The binding site on the flagellar protein FlgN from Oscillospiraceae poses a problem of mixed chemistry. Its helices place leucines and a phenylalanine among charged and amide side chains, so a binder has to cover nonpolar surface while leaving polar groups either a partner or access to water.

Target sequence: MDIRILEELLLKERLLYVKLSEFEDLTRQLGEALDRRDEISVQMLLNMRGEPANQLQEADGQLRRRLLELPEEDAIRARELLEGGEQQGPEEAALCAQVKQNQRLLRRCREMDKHISVRMGGNKSFYKKYR

Starting nanobody sequence: QVQLVESGGGVVQPGRSLRLSCAASGFIFILYPMGWYRQAPGKQRELVARISRNGASTNYADSVKGRFTISRDNSKNTMYLQMNSLKPEDTAVYYCAAEGPFLHEGDRRHWGQGTQVTVSS

This is the structural model for those sequences.
Amino acid sequence: MDIRILEELLLKERLLYVKLSEFEDLTRQLGEALDRRDEISVQMLLNMRGEPANQLQEADGQLRRRLLELPEEDAIRARELLEGGEQQGPEEAALCAQVKQNQRLLRRCREMDKHISVRMGGNKSFYKKYR
Amino acid sequence: QVQLVESGGGVVQPGRSLRLSCAASGFIFILYPMGWYRQAPGKQRELVARISRNGASTNYADSVKGRFTISRDNSKNTMYLQMNSLKPEDTAVYYCAAEGPFLHEGDRRHWGQGTQVTVSS
Repeated sequence: MDIRILEELLLKERLLYVKLSEFEDLTRQLGEALDRRDEISVQMLLNMRGEPANQLQEADGQLRRRLLELPEEDAIRARELLEGGEQQGPEEAALCAQVKQNQRLLRRCREMDKHISVRMGGNKSFYKKYR
Repeated sequence: QVQLVESGGGVVQPGRSLRLSCAASGFIFILYPMGWYRQAPGKQRELVARISRNGASTNYADSVKGRFTISRDNSKNTMYLQMNSLKPEDTAVYYCAAEGPFLHEGDRRHWGQGTQVTVSS
């Protein structure tokens, strides 16, 4: 695979890291607002998560479109790397590291959101008020 | 564990309306684009409607445009399909789908069990 393609994918993965970090931060703050029963902050933080979520959708869409433009062999390899595959040479090392970092960050977001979803489900009348 | 549970299907006469719901759990709902698919007997499963993560963008099959409306409530982890002016050709099993949000997780779509919609005289 052309090193320029790997560098392009790395830049896209670094942008994804920034947006996942923003989403994680808002999700953590949402959990803290729920812990202290701060209804105004809960509603504000729920709304604020929307923009990073949209930016994540756009970034993921750009990655998917880029893979469709690649020759079949390169698209297969790029998808393997983006799914957390091991490097096959030093030129893939930076991309592999960034992908694994993004996967860890996404897993952390899921765990926090799982606990938030359970708590919001138990407080249905509270959150219906702010719809 | 990902769960998608459809409800609201049934038997109705042509021209009537139904509202389908899909309750989701086991994933970050706001990060998933969502869709409704349907499969009639002897046919392939087809996309009916799709909705972006925040609900701002929707896409419909030509056969349902103007009659069906997809929506989502991210505070309830629920997606909806309002089906108006139902026709016999809308008869199918309707499936809720959560589209994989990122390539990092593989291109795996998650499916519900389906709910039957039958439009007949």

Residues are numbered sequentially along each chain, without an antibody numbering scheme. All structures here are predicted, and each outcome is computed from the modelled interface rather than measured. Each variant mutates the working design, the best nanobody so far.

## Variant 1: L103Q/G106Y

In CDR3, L103 lies against target L63, R64, L67 and L82, and its backbone hydrogen-bonds to target D60. Binder G106 only grazes target E83.

L103Q/G106Y is expected to hurt and is discarded. The model cannot place this variant reliably. A polar glutamine may suit the leucine-lined patch poorly, though a bulky tyrosine replacing a flexible glycine could also disturb the loop.

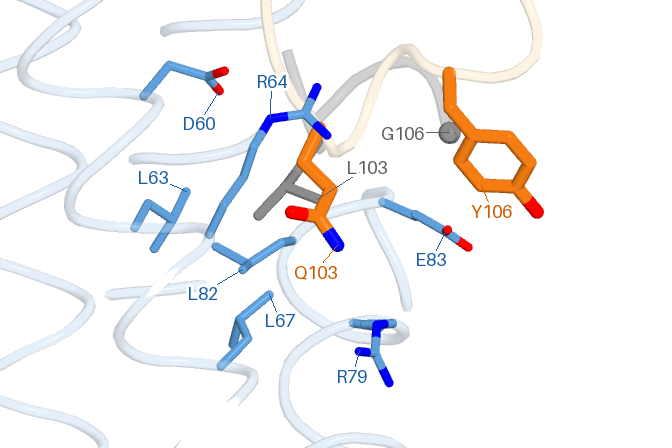
L103Q/G106Y near target L63, L67, L82 and E83, with old side chains gray, new ones orange and target residues blue. These views use one predicted model apiece and draw its polar contacts as dashes; only those that persist from model to model count as bonds in the text.

## Variant 2: I30N/Y32P

These mutations fall in CDR1, where I30 rests on target F23 and R49, and Y32 brushes target R110.

By the model, the variant is less likely to bind, and its position on the target is uncertain. Asparagine gives up nonpolar surface and proline restricts the backbone, so either could be responsible.

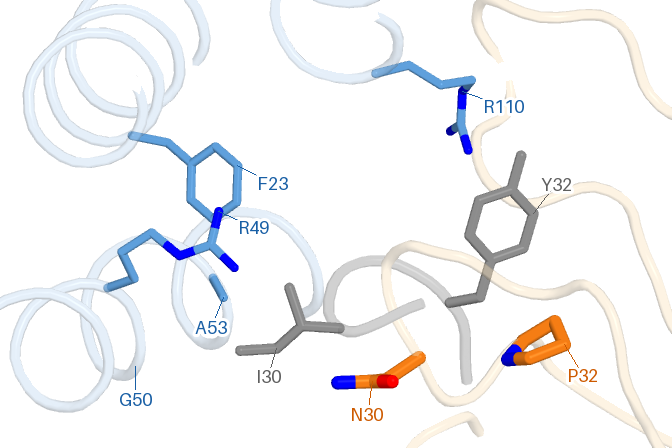
I30N/Y32P beside target F23, R49 and R110.

## Variant 3: E105F

Binder E105 in CDR3 forms a salt bridge with target R110 and touches target L106.

With E105F alone, the nanobody is predicted to bind more weakly. No dependable complex emerges, but phenylalanine cannot form a salt bridge, which suggests that the charge pairing is worth more here than extra hydrophobic surface.

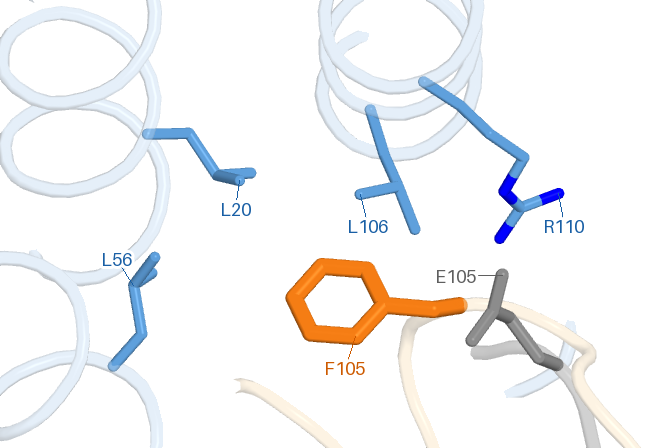
E105F with target L20, L56, L106 and R110.

## Variant 4: R53K/F102G

R53 in CDR2 leans on target Q57, while F102 in CDR3 sits among target L16, L56, D60 and L106.

The pair is expected to hurt, and the model finds no convincing placement. Lysine keeps the positive charge, whereas glycine removes a whole ring and loosens the backbone. F102G is therefore the likelier cause, although it is not tested alone.

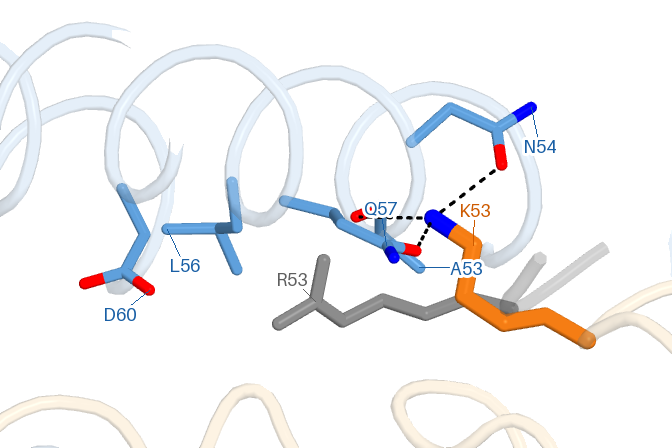
R53K near target A53, N54 and Q57.

## Variant 5: F27Y/P101E

Both original residues make only glancing contact: F27 in CDR1 with target D113, and P101 in CDR3 with target D60, R64 and R110.

Predicted binding weakens, and there is no reliable complex to inspect. Such sparse starting contacts do not explain the result.

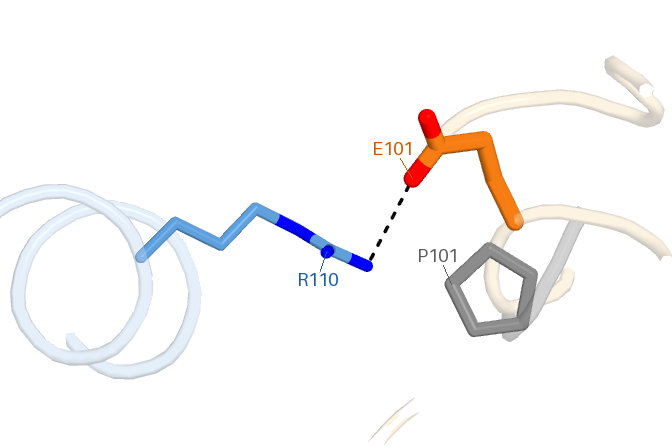
P101E beside target R110.

## Variant 6: I28Y/P101K

I28 in CDR1 nestles among target F23, C109, R110 and D113. Here it becomes tyrosine, and the lightly engaged P101 becomes lysine.

The model rates this variant less likely to bind and leaves its placement unresolved. Tyrosine may be too large for the isoleucine's niche, or lysine may be repelled by nearby target arginines. The starting nanobody remains the working design.

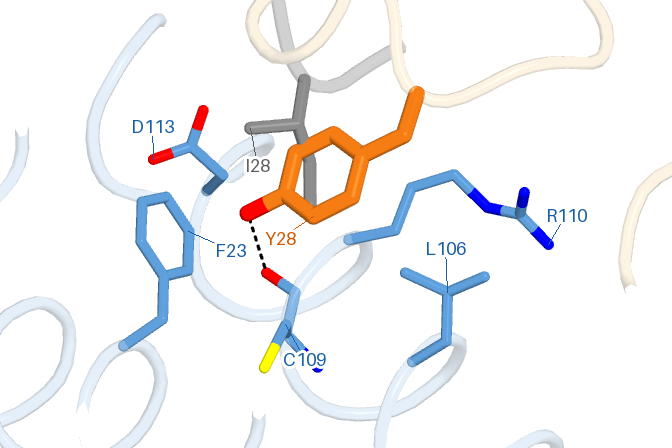
I28Y among target F23, C109, R110 and D113.

## Variant 7: F102V/D107Q

These CDR3 mutations shrink F102, which contacts target L16, L56, D60 and L106, and neutralize D107, the salt-bridge partner of target R64.

Predicted binding is about the same, so neither is kept. V102 only skims target D60 and L106, and Q107 has no lasting contact. The nanobody shifts: its L103 leaves target R64 and reaches L56 and L106, while its H104 gains target L82 and loses a backbone hydrogen bond to Q103. Neighbors may thus cover for the missing ring.

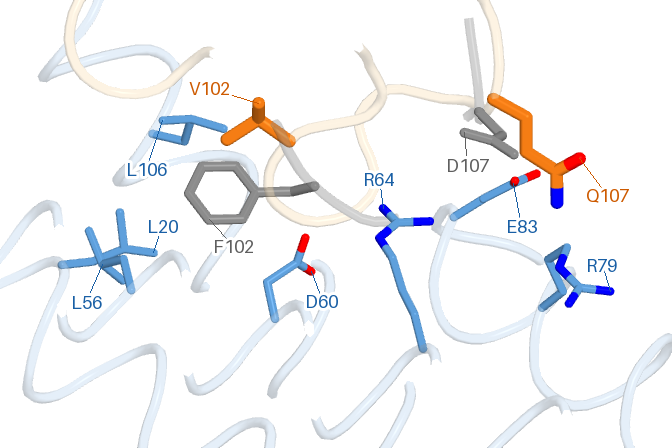
F102V/D107Q with target L56, D60, R64 and L106.

## Variant 8: L31F

L31 in CDR1 touches target F23 and A53. Phenylalanine offers a larger, flatter nonpolar side chain.

This variant is predicted to bind more tightly and becomes the working design. F31 keeps both contacts and adds target L56 and L106, probably filling the hydrophobic patch more completely. CDR3 also resettles. Binder F102 loses target D60 and L106, binder L103 trades target R64 for L16 and L106, and binder H104 gains target L82.

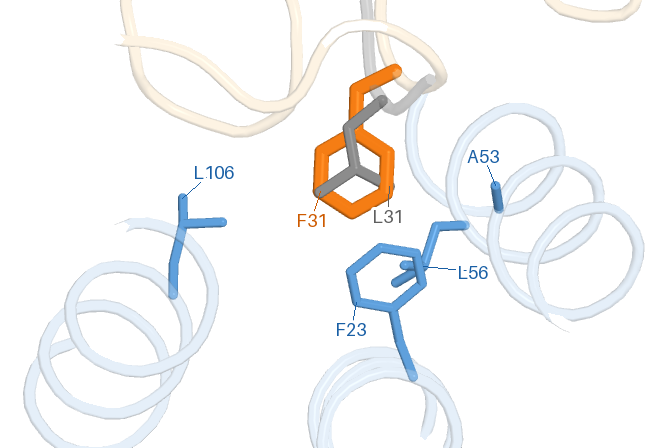
L31F among target F23, A53, L56 and L106.

## Variant 9: R53E

In the working design, R53 lies against target Q57 and hydrogen-bonds to it. R53E reverses its charge.

The mutation is expected to hurt badly, and no trustworthy arrangement is found. Glutamate is shorter and cannot donate hydrogen bonds as arginine does, so it may fail to engage this polar edge of the site.

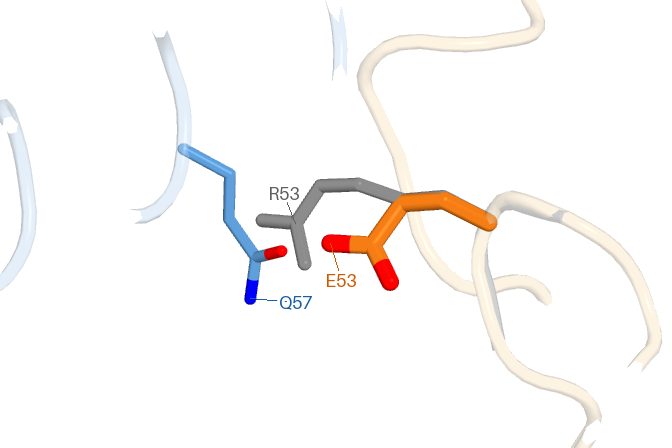
R53E near target Q57, with the variant overlaid on the earlier design's pose.

## Variant 10: F29R/R53G

F29 in CDR1 has no persistent target contact, while binder R53 still engages target Q57.

F29R/R53G is far less likely to bind, by the model, which cannot settle on a complex. Glycine removes the side chain that met Q57. Position 29 commonly points into an antibody's own fold, so arginine there might also distort CDR1.

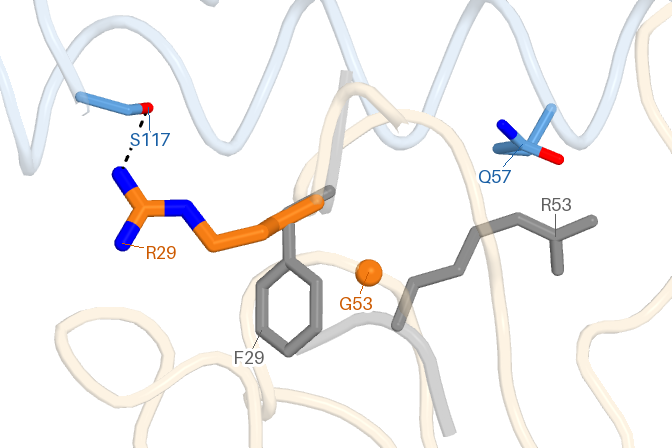
F29R/R53G with target Q57 and S117.

## Variant 11: F31V/P101Q

Binder F31 spans target F23, A53, L56 and L106, and binder P101 now rests against target R64.

With both replaced, the nanobody is predicted to bind much more weakly and has no well-defined placement. Valine is probably too short to span the patch, consistent with the gain from L31F, but P101Q may contribute.

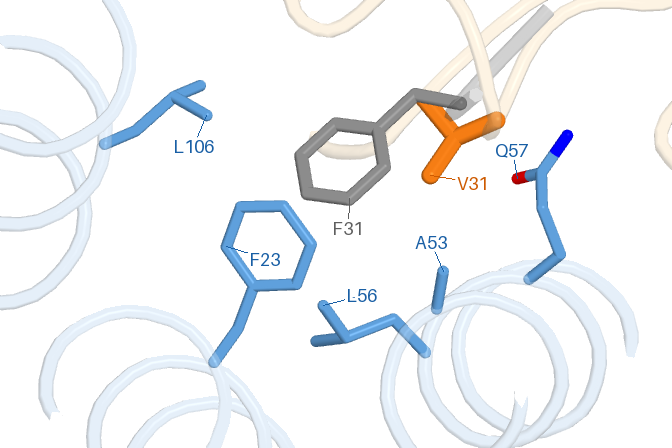
F31V among target F23, A53, L56 and L106.

## Variant 12: P101E

P101E returns, this time alone, replacing the proline next to target R64.

Expected binding is essentially unchanged, and the working design keeps proline. E101 maintains the contact and adds a backbone hydrogen bond to R64, so an extra bond need not bring a net gain. This tolerance casts suspicion on F27Y in variant 5, although that variant lacked L31F.

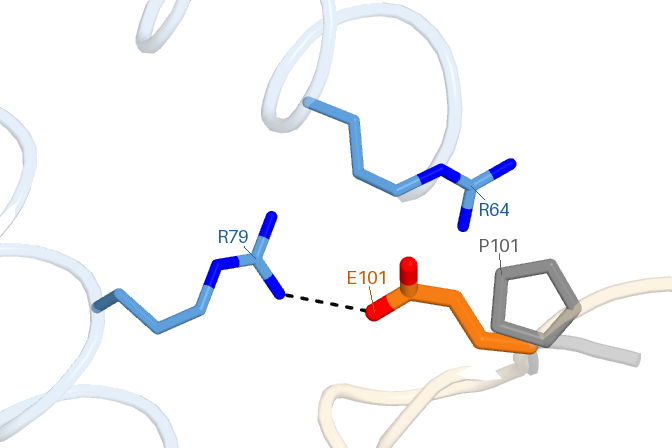
P101E beside target R64 and R79.

## Variant 13: F29N/P101W

This pair alters binder F29, which has no stable target partner, and binder P101, which adjoins target R64.

Together the mutations are expected to hurt severely, and the modelled complex is unreliable. Tryptophan may crowd R64. Alternatively, CDR1 may need F29 for internal support, since both variants replacing it fare poorly, though neither isolates it.

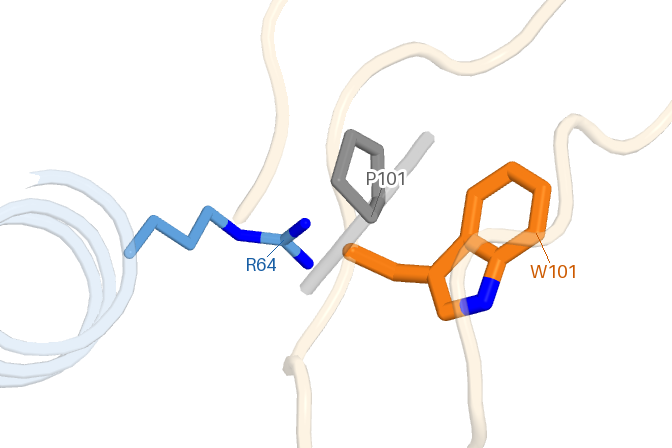
P101W beside target R64.

## Variant 14: H104Y/D107Y

In CDR3, H104 hydrogen-bonds to target E13 and touches E13, L63, L82 and E83. Binder D107 no longer holds a steady contact.

The double mutation is expected to help, and both tyrosines join the working design. Y104 hydrogen-bonds to target E13 and N102 and lies against those residues and Q103. Binder E105 gains a backbone hydrogen bond to target R64, while Y107 finds no regular partner. The contacts point to Y104, whose longer, hydroxyl-tipped side chain suits polar surroundings, but an indirect effect of Y107 remains possible.

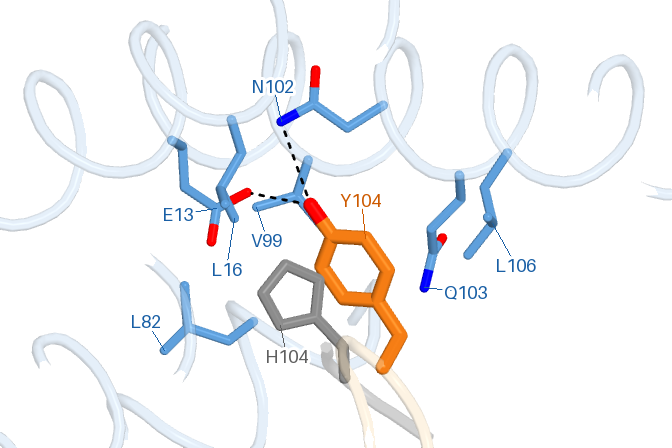
H104Y among target E13, V99, N102 and Q103.

## Variant 15: I30L/R53H

I30 in CDR1 now contacts target F23, R49 and A53. R53 in CDR2 hydrogen-bonds to target N54 and leans on Q57.

By the model, I30L/R53H is more likely to bind, and both mutations are kept. L30 retains target R49 and A53 but loses F23. H53 preserves the hydrogen bond and fits against target A53, N54 and Q57, while binder N54 gains a hydrogen bond to target N54. A compact polar ring may sit more snugly here than arginine, though its effect cannot be separated from that of I30L.

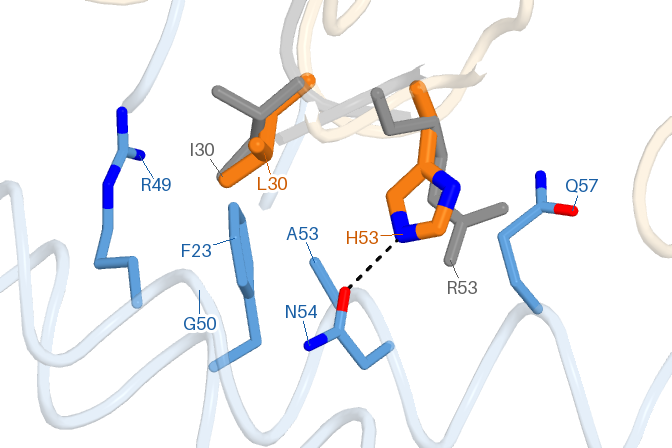
I30L/R53H with target F23, R49, A53, N54 and Q57.

## What this target wants

The best design overall carries I30L/L31F/R53H/H104Y/D107Y. It is predicted to bind far more tightly than the starting nanobody, and its interface is modelled with confidence.

Final sequence: QVQLVESGGGVVQPGRSLRLSCAASGFIFLFYPMGWYRQAPGKQRELVARISHNGASTNYADSVKGRFTISRDNSKNTMYLQMNSLKPEDTAVYYCAAEGPFLYEGYRRHWGQGTQVTVSS

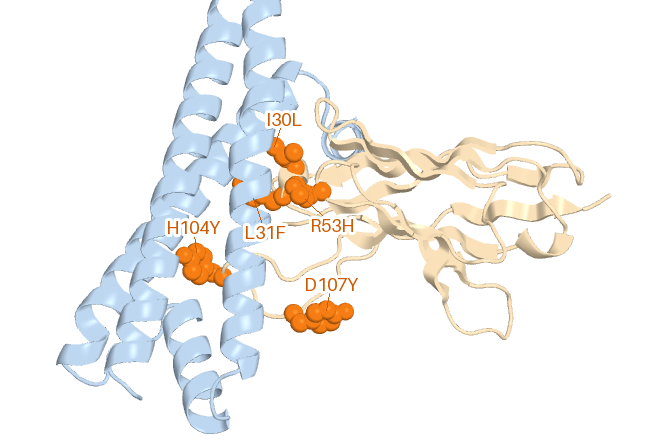
The final complex, with the target pale blue, the binder pale orange and side chains that differ from the start as orange spheres.

The predictions favor a nonpolar center built from CDR1 and CDR3. The clearest single gain is phenylalanine at binder position 31, covering target F23, A53 and L56, with aliphatic residues at 28 and 30 alongside. Binder L103 covers target L16 and L106 while its backbone bonds to D60 and R64. Position 102 appears to accept a smaller hydrophobic residue when its neighbors can compensate.

Around that center, the model prefers matched polar groups: a hydrogen-bond donor such as histidine at 53 facing target N54 and Q57, tyrosine at 104 reaching target E13 and N102, and glutamate at 105 paired with target R110.

The predictions argue most directly against an acidic residue at 53 and against trading the charge at 105 for a hydrophobic ring. With less certainty, because the mutations come in pairs, they also discourage glycine at 53 or 102, a small residue at 31, polar replacements at 29, 30 or 103, and bulky rings at 28 or 101.